The binder covers a face of the target built mostly from β-strands. Leu83, Ala96, Ile98 and Leu105 give this face a greasy centre, and charged residues surround it: Arg34, Lys80, Arg81, Arg94 and Arg110 are basic, while Asp76, Asp101 and Glu111 are acidic. The target is an ATP-dependent DNA ligase from Amycolatopsis, and the sequence shown may be only one of its domains.

Target sequence: MKPAFVLHEHWRPRHHFDLRLEEDGVLRSWAVPRGLPPDATGNRLAVAVPDHAMDHLAYEDDTKKVADTGWWEEHDRTEKRILFTLHGRTESVRYALIRTDRDWLLHRTREQPPAQAARS

The starting binder is a 66-residue miniprotein that meets this face with one strand (around residues 35 to 41), one helix (around 49 to 63) and its C-terminal tail.

Starting binder sequence: MKKLFEKKGKKNSKYIVYKTDDGKYKVFFYKNGKVIDSLIFEEPISLEKVIMLASNYLESLVNFRR

Structure prediction before any mutation:
Amino acid sequence: MKPAFVLHEHWRPRHHFDLRLEEDGVLRSWAVPRGLPPDATGNRLAVAVPDHAMDHLAYEDDTKKVADTGWWEEHDRTEKRILFTLHGRTESVRYALIRTDRDWLLHRTREQPPAQAARS
Amino acid sequence: MKKLFEKKGKKNSKYIVYKTDDGKYKVFFYKNGKVIDSLIFEEPISLEKVIMLASNYLESLVNFRR
């Protein structure tokens, strides 16, 4: 089926984002302190964090909000990289998570899928 | 920019690693002679690790066409 994703925006202890991808009944999670890269020229640090339970998918409180949500599509995967598309509220954007020697690099790919973004 | 390294991949692909004028590494990825992606490494990282990451990413780009 279509596995879910959520991008949380969180303001405690300081402003950051969390990207969560549904897989195998859990939310594979990365902290992305600076948020998703806005274009192909910027890369963002992503820090793998522990998996979260699926009930976190829609979780919100005074300090944590759903910034985007939808489903994701895997294109390529090894232990050191994931190429995928996020199908969010208003657009579909392809990214790569590429492991460095300590953390991951989140990159918005130059080539993107056809303009078939989800409507808000 | 100064070219430092080049490696060919499958399906007429390659990447080229450059060092920018401000001392950062930049990688261009090519398929059939056209640039299809690029990466820049803002934080300190060795050329050896840049090459490893570029090689891994080129494989993803070659294995996936869309």
């Amino acid at each position: 089926m279509k596995p879910a994703f959520v991008l949380h925006e969180h303001w405690r202890p300081r402003h950051h984002f969390d990207l969560r991808l549904e897989e195998d009944g859990v939310l594979r999670s990365w902290a992305v302190p600076r948020g998703l890269p806005p274009d192909a020229t910027g890369n963002r640090l992503a820090v793998a964090v522990p998996d979260h339970a699926m009930d976190h998918l829609a979780y919100e409180d005074d300090t944590k909000k759903v910034a985007d949500t939808g489903w994701w599509e895997e294109h390529d995967r090894t232990e050191k990289r994931i190429l995928f598309t996020l199908h969010g509220r208003t657009e579909s954007v392809r990214y790569a998570l590429i492991r460095t020697d300590r953390d991951w690099l989140l990159h918005r790919t130059r080539e993107q899928p056809p303009a078939q973004a989800a409507r808000s | 920019m100064k070219k430092l390294f080049e490696k060919k991949g499958k399906k007429n692909s390659k990447y080229i690693v450059y060092k920018t004028d401000d001392g950062k590494y930049k990688v261009f990825f090519y398929k059939n002679g056209k640039v299809i992606d690029s990466l820049i490494f803002e934080e300190p990282i060795s050329l050896e690790k840049v090459i490893m990451l570029a090689s891994n990413y080129l494989e993803s780009l070659v294995n996936f066409r869309r």

The structures and binding effects reported here are computed, not measured; they are plausible, but remain predictions.

## Step 1: positions 53 and 56

The mutations were leucine 53 to alanine and asparagine 56 to leucine, both on the binder's helix. Their combined predicted effect was strongly positive, and both were carried forward. Leu53 had rested on target Thr100, where Ala53 made only slight contact. Asn56 had offered just a backbone hydrogen bond to Arg81; Leu56 lay against Lys80 and Ile98. Binder Asn63 also gained a hydrogen bond to Asp76. A likely reason is that a greasy side chain at 56 suits Ile98.

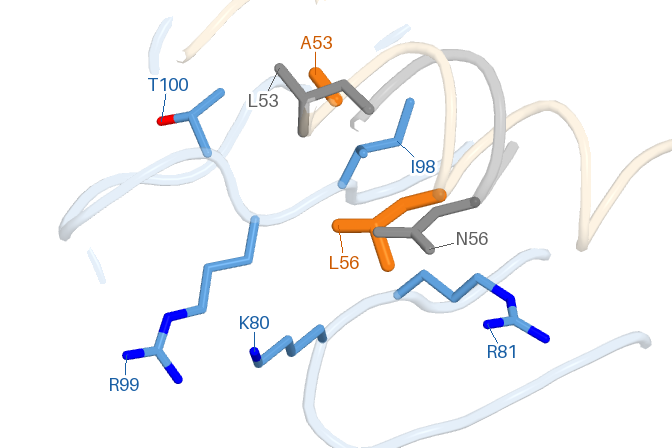
Leucine 53 to alanine and asparagine 56 to leucine, with the old side chains in gray, the new ones in orange and target residues including Lys80, Ile98 and Thr100 in blue. Dashes in these pictures mark polar contacts in a single prediction; the text counts only contacts that most of the models share.

## Step 2: positions 42, 53 and 63

Glutamate 42 to valine, in a loop, was combined with alanine 53 to glutamate and asparagine 63 to histidine on the helix. The set was predicted to be severely damaging, and the working design stayed as it was. No dependable placement was modelled for the variant. Before the change, Glu42 had no steady target contact, Ala53 sat lightly by Ile98 and Thr100, and Asn63 hydrogen-bonded to Asp76. Glutamate may suit position 53 poorly because its charge would sit near greasy Ile98.

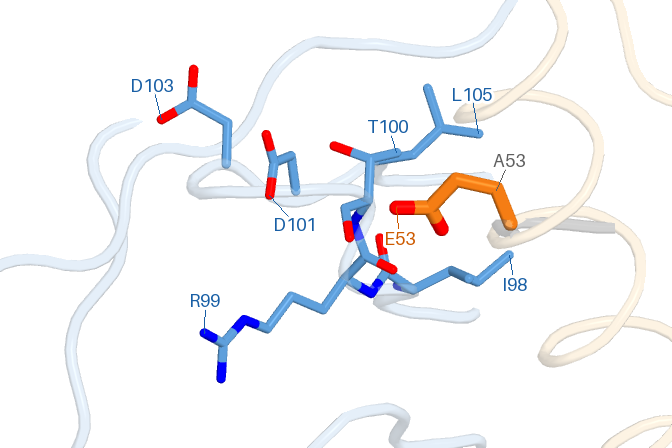
Alanine 53 to glutamate, laid onto the earlier design's pose, near target Ile98, Thr100, Asp101 and Leu105.

## Step 3: positions 41 and 52

Phenylalanine 41 to tyrosine, on the strand, and methionine 52 to arginine, on the helix, were predicted to be tolerated, with no clear gain, so neither was kept. Tyr41 stayed against Leu105 and also reached Asn43. Arg52 hydrogen-bonded to the backbone of Thr100, which Met52 had only grazed. Meanwhile, binder Leu39 lost its contact with Leu105. The gains and the loss may have offset each other.

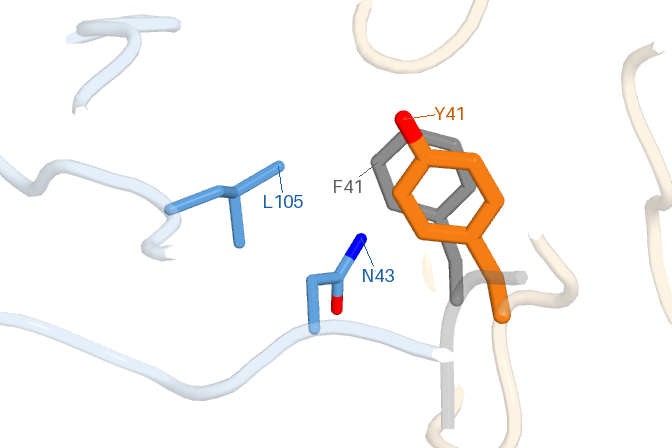
Phenylalanine 41 to tyrosine, beside target Asn43 and Leu105.

## Step 4: positions 53, 57 and 60

Three helix mutations were combined: alanine 53 to phenylalanine, tyrosine 57 to phenylalanine and serine 60 to glutamine. The calculation strongly disfavored them, and none was kept. Yet contact grew in places: Phe53 covered Ile98, Thr100 and Leu105, and Phe57 kept Tyr57's neighbors (Ala96, Ile98 and His107) while adding Thr109. Ser60, however, had hydrogen-bonded to Asp76 and Arg81, and Gln60 merely lay against Arg81, Leu83 and Ile98. Those lost polar bonds may have contributed, though the contacts do not fully account for so large a drop.

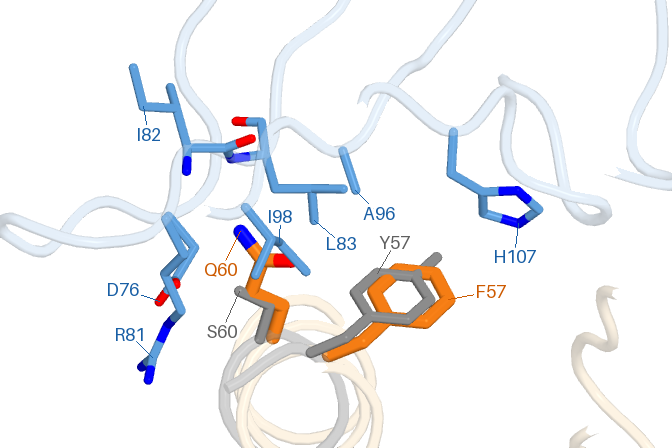
Tyrosine 57 to phenylalanine and serine 60 to glutamine, near target Asp76, Arg81, Leu83, Ile98 and His107.

## Step 5: positions 7, 49 and 57

Lysine 7 to asparagine, on a strand away from the target, joined lysine 49 to glutamate and tyrosine 57 to phenylalanine on the helix. Together they were expected to hurt badly, and the working design was unchanged. The binding arrangement could not be modelled reliably. Lys49 had formed a salt bridge with Asp101, and Tyr57 had covered Ala96, Ile98 and His107. Glutamate at 49 would probably repel Asp101, since both are acidic.

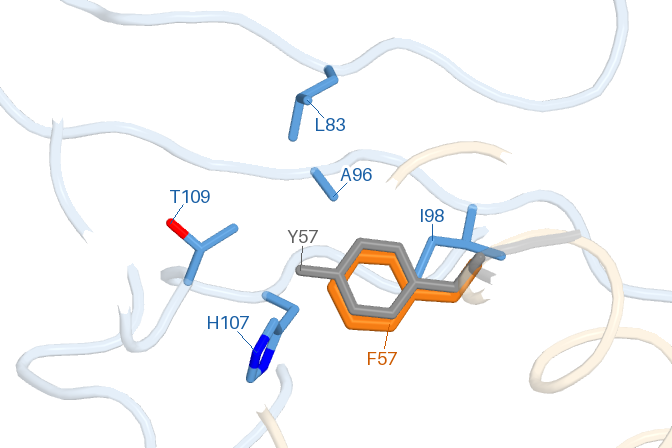
Tyrosine 57 to phenylalanine, near target Leu83, Ala96, Ile98, His107 and Thr109.

## Step 6: positions 37, 43 and 45

Aspartate 37 to proline, on the strand, was tested with glutamate 43 to arginine and isoleucine 45 to valine in the following loop. The predicted effect was strongly negative, and all three were dropped. No trustworthy pose emerged. Asp37 had been a busy residue, hydrogen-bonding to His107 and to the backbone of Arg110. Ile45 had touched Thr100, while Glu43 had no steady partner. Proline's side chain cannot form hydrogen bonds, which may be part of the problem.

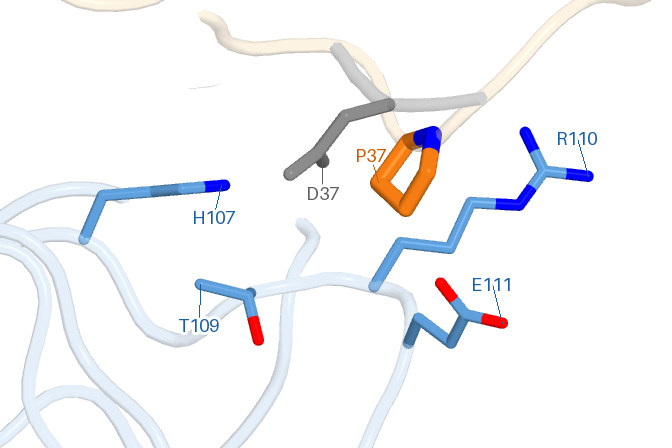
Aspartate 37 to proline, laid onto the earlier design's pose, near target His107, Thr109, Arg110 and Glu111.

## Step 7: positions 37, 57 and 63

Aspartate 37 to asparagine, on the strand, came with tyrosine 57 to threonine and asparagine 63 to glycine on the helix. This combination was predicted to be heavily damaging, and the working design stood. Again the model gave no firm placement, so only the old contacts can be read: Asp37 with His107 and Arg110, Tyr57 with Ala96, Ile98 and His107, and Asn63 with Asp76. Threonine is much smaller than tyrosine and has no ring, so it would probably cover less of the greasy centre.

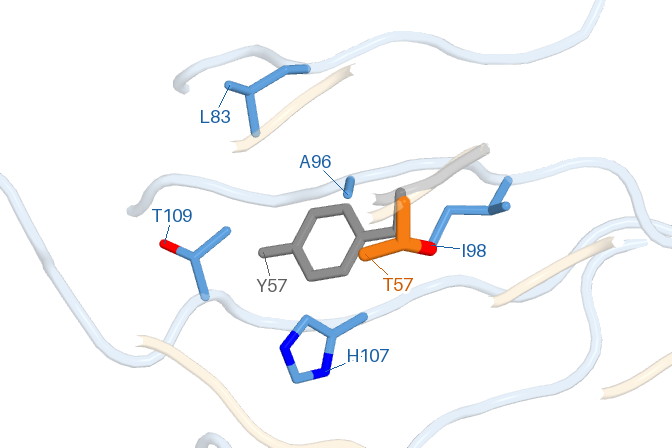
Tyrosine 57 to threonine, laid onto the earlier design's pose, near target Leu83, Ala96, Ile98 and His107.

## Step 8: positions 49 and 63

Lysine 49 to glutamate and asparagine 63 to glutamate, both on the helix, were expected to hurt severely, and neither was adopted. The variant's position on the target was left unresolved. In the working design, Lys49 paired with Asp101 and Asn63 hydrogen-bonded to Asp76. Each mutation would place an acid beside an acid, so repulsion is a reasonable explanation, although the two were not separated.

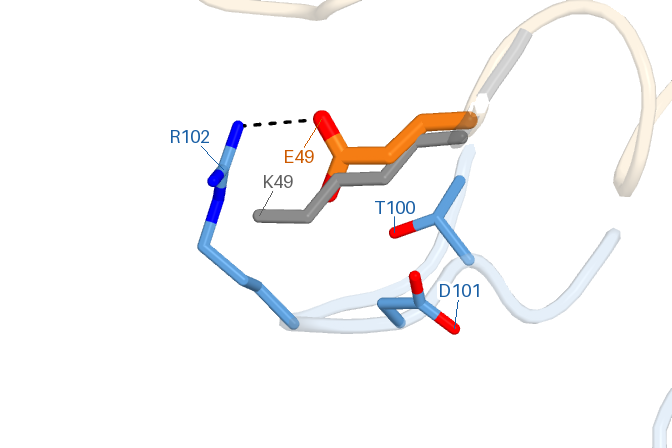
Lysine 49 to glutamate, near target Thr100, Asp101 and Arg102.

## Step 9: positions 36, 52 and 57

Isoleucine 36 to lysine, on the strand, was combined with methionine 52 to lysine and tyrosine 57 to histidine on the helix. The modelled interaction became plainly stronger, and all three mutations entered the working design. Lys36 formed a salt bridge with Glu111, and Lys52 hydrogen-bonded to the backbone of Thr100. His57 kept Ile98 and His107 but gave up Ala96, and binder Arg65 lost its own salt bridge with Glu111. The new polar contacts made by the lysines may have outweighed these losses.

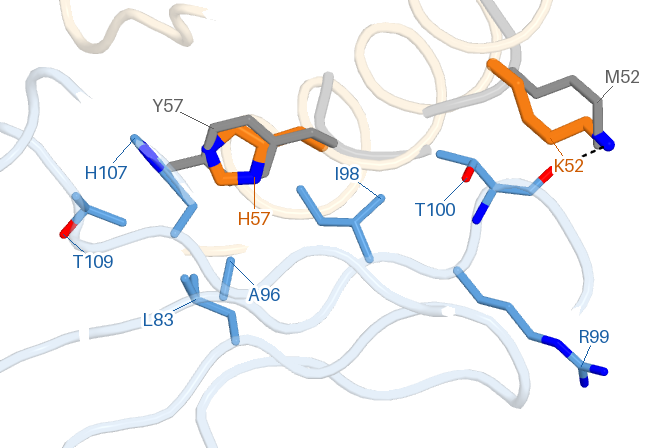
Methionine 52 to lysine and tyrosine 57 to histidine, near target Ala96, Ile98, Thr100 and His107.

## Step 10: positions 35, 38 and 60

Valine 35 to glutamate and serine 38 to alanine, on the strand, were joined by serine 60 to glycine on the helix. The predicted effect was clearly positive, and the three were carried forward. Glu35 made a salt bridge with Arg110, and Ala38 rested on Thr41. Gly60 surrendered Ser60's hydrogen bonds to Asp76 and Arg81, and Asn63 lost its bond to Asp76. Elsewhere, binder Glu43 now lay against Arg34. Opposite charges at Glu35 and Arg110 offer the simplest explanation for the gain.

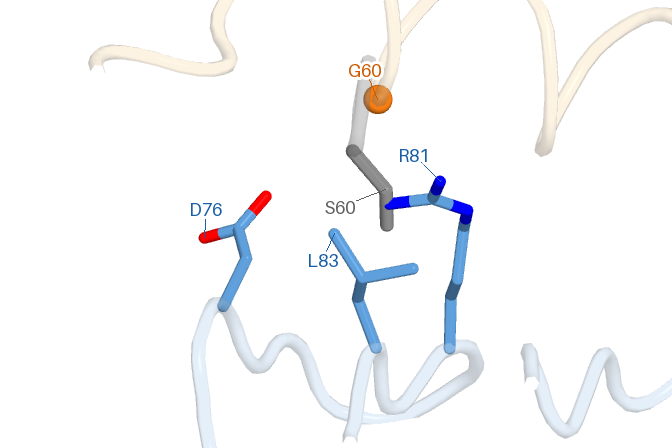
Serine 60 to glycine, near target Asp76, Arg81 and Leu83.

## Step 11: positions 36, 42 and 50

Lysine 36 to isoleucine, on the strand, glutamate 42 to lysine, in the loop, and valine 50 to alanine, on the helix, were strongly disfavored by the calculation, and the working design did not change. Lys36 had by now only grazed Arg110, and Ile36 did little more. Lys42 brushed Thr41, and position 50 touched nothing on the target. The strand loosened nearby, as Ala38 and Ile40 lost contacts with Thr41 and Phe41 lost Asn43. That may explain part of the drop, but not which mutation caused it.

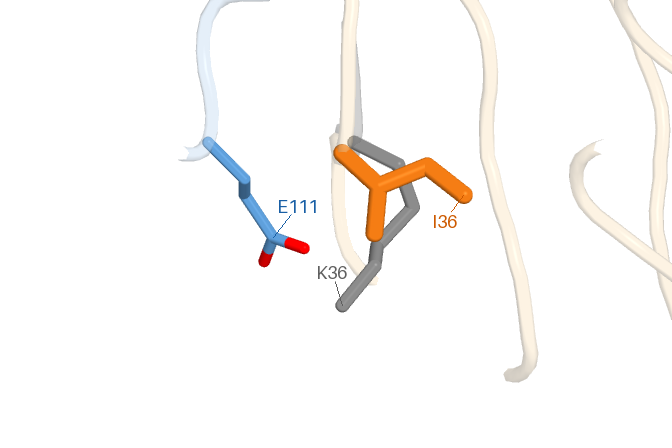
Lysine 36 to isoleucine, near target Glu111.

## Step 12: positions 11, 36 and 43

Lysine 11 to arginine, in a loop, lysine 36 to isoleucine, on the strand, and glutamate 43 to threonine, in the loop after it, were predicted to be neutral overall and were not kept. Residue 11 had no steady target contact in either form, and Ile36, like Lys36, scarcely met Arg110. Thr43 lost Glu43's salt bridge with Arg34. That pair may therefore add little, unless another change compensated. The result also makes isoleucine 36 a less likely sole culprit in the previous step.

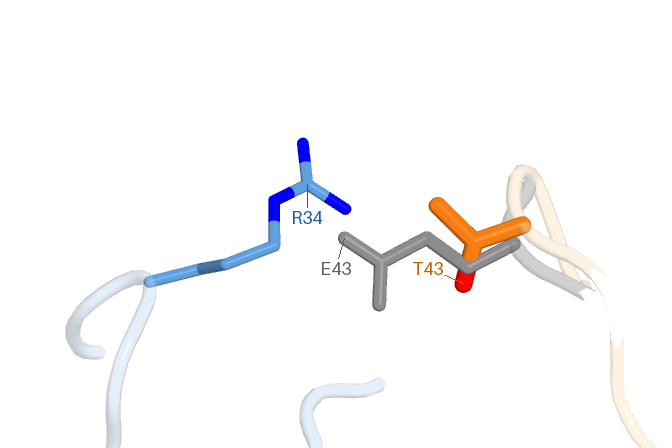
Glutamate 43 to threonine, near target Arg34.

## Step 13: positions 36 and 38

Lysine 36 to glutamine and alanine 38 to threonine, both on the strand, were expected to hurt, though not drastically, and were left out. Gln36 met Arg110 as lightly as Lys36 had, and Thr38 still rested on Thr41. The one recorded loss was Phe41's contact with Asn43. Threonine's extra bulk might have nudged the strand, but the contacts hardly explain the result.

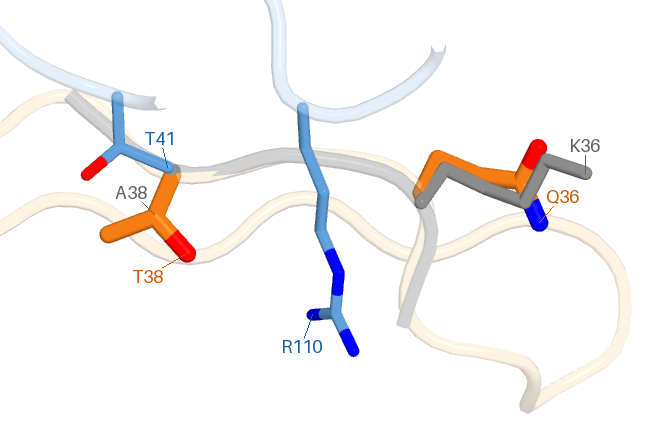
Alanine 38 to threonine and lysine 36 to glutamine, near target Thr41 and Arg110.

## Step 14: positions 36 and 39

Lysine 36 to histidine and leucine 39 to valine, on the strand, were predicted to be very damaging, and the working design was retained. No reliable pose was obtained. Leu39 had been resting on His107, whereas Lys36 had made little contact. Valine is shorter than leucine and may not fill the same space, but the effect of histidine 36 cannot be separated from it.

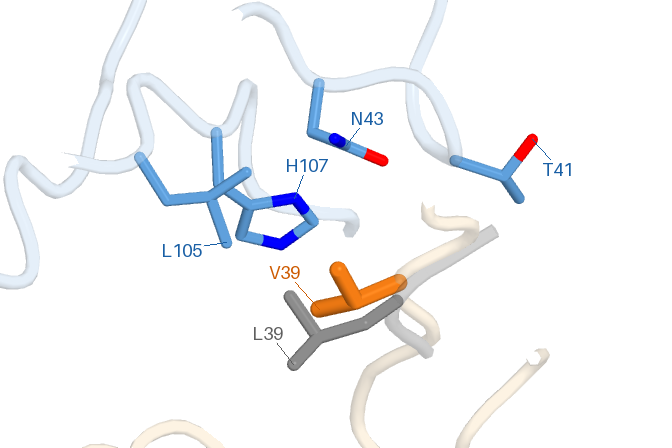
Leucine 39 to valine, near target Thr41, Asn43, Leu105 and His107.

## Step 15: positions 52 and 60

Lysine 52 to arginine and glycine 60 to histidine, both on the helix, left the predicted binding essentially level, and neither was taken up. Arg52 stayed on Thr100 and hydrogen-bonded to its backbone. His60 hydrogen-bonded to Arg81 and lay against Leu83, where Gly60 had offered almost nothing. On the strand, though, Ala38 and Ile40 lost contacts with Thr41, and Phe41 lost Asn43. New helix contacts were probably paid for by the strand.

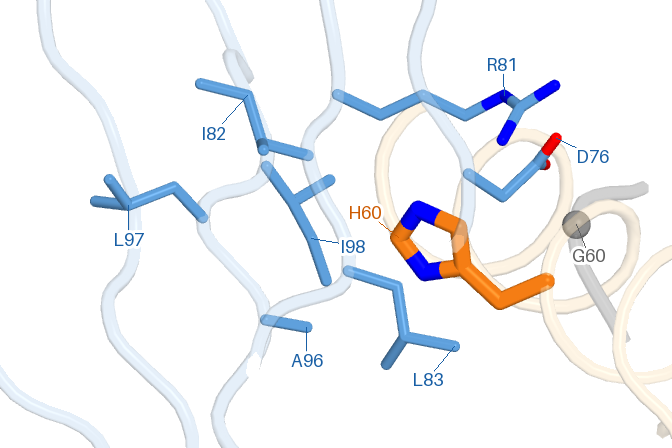
Glycine 60 to histidine, near target Asp76, Arg81, Leu83 and Ile98.

## Step 16: positions 39, 49 and 57

Leucine 39 to aspartate, on the strand, was combined with lysine 49 to histidine and histidine 57 to glycine on the helix. The predicted effect was strongly negative, and nothing was carried forward. The model reached no settled arrangement. Three contacts were at stake: Leu39 against His107, the Lys49 salt bridge with Asp101, and His57, which hydrogen-bonded to Arg81 and covered Ile98 and His107. Glycine has no side chain to replace the last of these, a probable part of the damage.

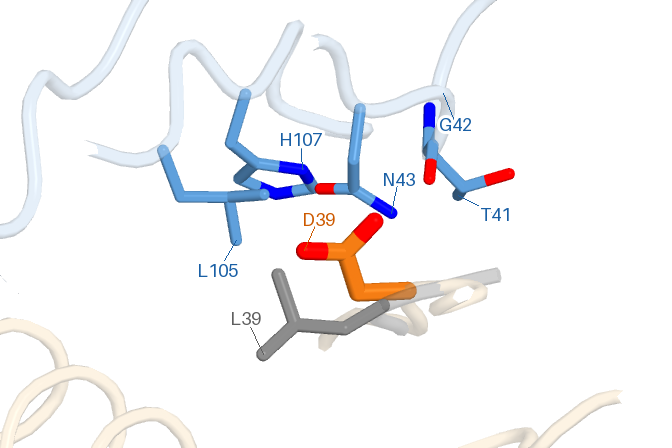
Leucine 39 to aspartate, laid onto the earlier design's pose, near target Asn43, Leu105 and His107.

## Step 17: positions 43, 53 and 60

Glutamate 43 to glutamine, in the loop, and alanine 53 to valine and glycine 60 to tyrosine, on the helix, were together predicted to be badly damaging, and the working design held. No defined pose was recovered. Glu43 had paired with Arg34, while Ala53 and Gly60 had made only light contacts. Tyrosine is far larger than glycine, so crowding at 60 is plausible but unproven.

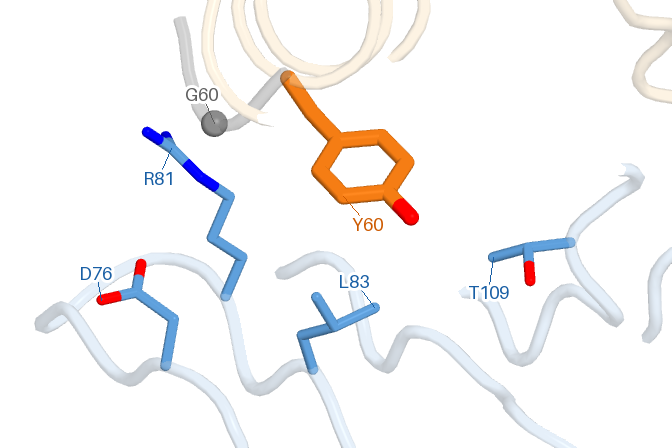
Glycine 60 to tyrosine, near target Asp76, Arg81, Leu83 and Thr109.

## Step 18: positions 38 and 41

Alanine 38 to valine and phenylalanine 41 to leucine, both on the strand, were heavily disfavored by the calculation, and both were discarded. Val38 left Thr41 and lay against Arg110 instead. Leu41 kept both of Phe41's neighbors, Asn43 and Leu105. Ile40 lost its backbone pairing with Thr41, and contacts from Glu43 to Arg34 and from His57 to His107 disappeared. The bulkier residue at 38 may have disturbed the strand's fit.

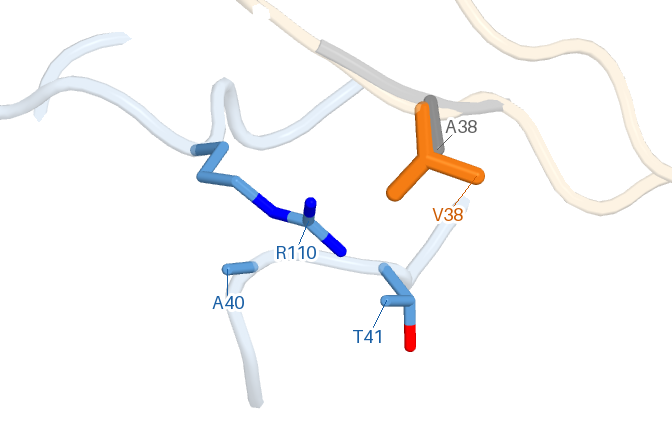
Alanine 38 to valine, near target Ala40, Thr41 and Arg110.

## Step 19: positions 39, 52 and 66

Leucine 39 to tyrosine, on the strand, lysine 52 to leucine, on the helix, and arginine 66 to histidine, in the tail, were expected to weaken binding greatly, and none was kept. The variant had no dependable modelled pose. Leu39 had rested on His107, Lys52 on Thr100 despite lying near like-charged Lys80, and Arg66 had formed a salt bridge with Glu111. Histidine usually carries less positive charge than arginine, so that salt bridge may have weakened.

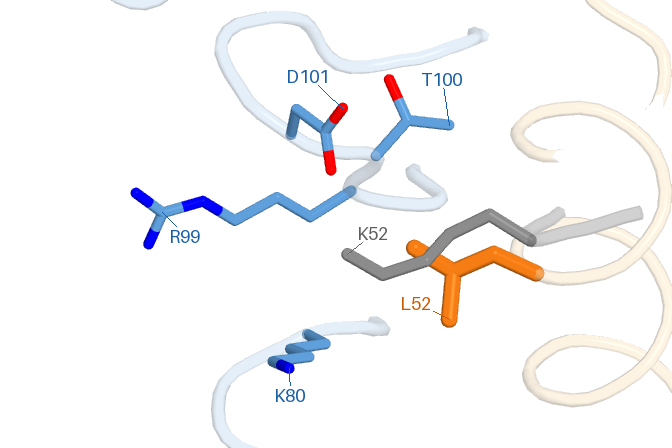
Lysine 52 to leucine, near target Lys80, Arg99, Thr100 and Asp101.

## The final design

The best design overall was the one reached at step 10. It differs from the start by glutamate 35, lysine 36, alanine 38, lysine 52, alanine 53, leucine 56, histidine 57 and glycine 60, and its predicted binding is far better.

Final binder sequence: MKKLFEKKGKKNSKYIVYKTDDGKYKVFFYKNGKEKDALIFEEPISLEKVIKAASLHLEGLVNFRR

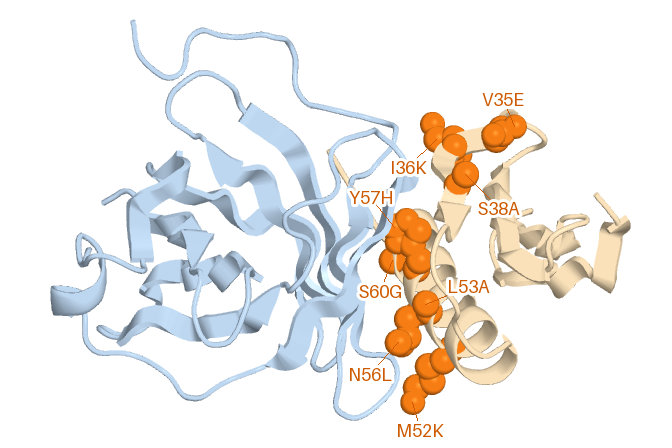
The whole final complex, with the target in pale blue, the binder in pale orange and the side chains that differ from the start as orange spheres.

## What this target wants from a binder

Every step changed at least two residues, so these lessons describe what the predictions favor, not proven single effects.

On the strand, the predictions favor an acid at 35 to meet Arg110, and aspartate at 37, which bonds to His107 and Arg110; both replacements at 37 fell in failing sets. Small alanine suits 38, next to Thr41, better than threonine or valine appeared to. Leucine belongs at 39, against His107, since valine, aspartate and tyrosine all came with large losses. An aromatic residue looks safe at 41, beside Leu105. Position 36 is less clear: lysine arrived with a gain, yet isoleucine was once tolerated.

On the helix, lysine at 49 answers Asp101, and acids there should be avoided. Lysine or arginine fits 52, by Thr100. Alanine at 53 and leucine at 56 came with the largest gain, and larger or charged residues at 53 always accompanied losses. Position 57 favors a ring that can cover Ile98 and His107; histidine did best, while phenylalanine, threonine and glycine fared poorly in combination. Position 60 accepts glycine and perhaps histidine, but glutamine and tyrosine are doubtful. Asparagine at 63, near Asp76, is best left alone.

At the edges, arginine at 66 can pair with Glu111, while glutamate at 43 pairs with Arg34 but may be dispensable. Overall, the predictions favor opposite charges around the rim, modest greasy contact at the centre and little added bulk where the strand and helix sit close to the target.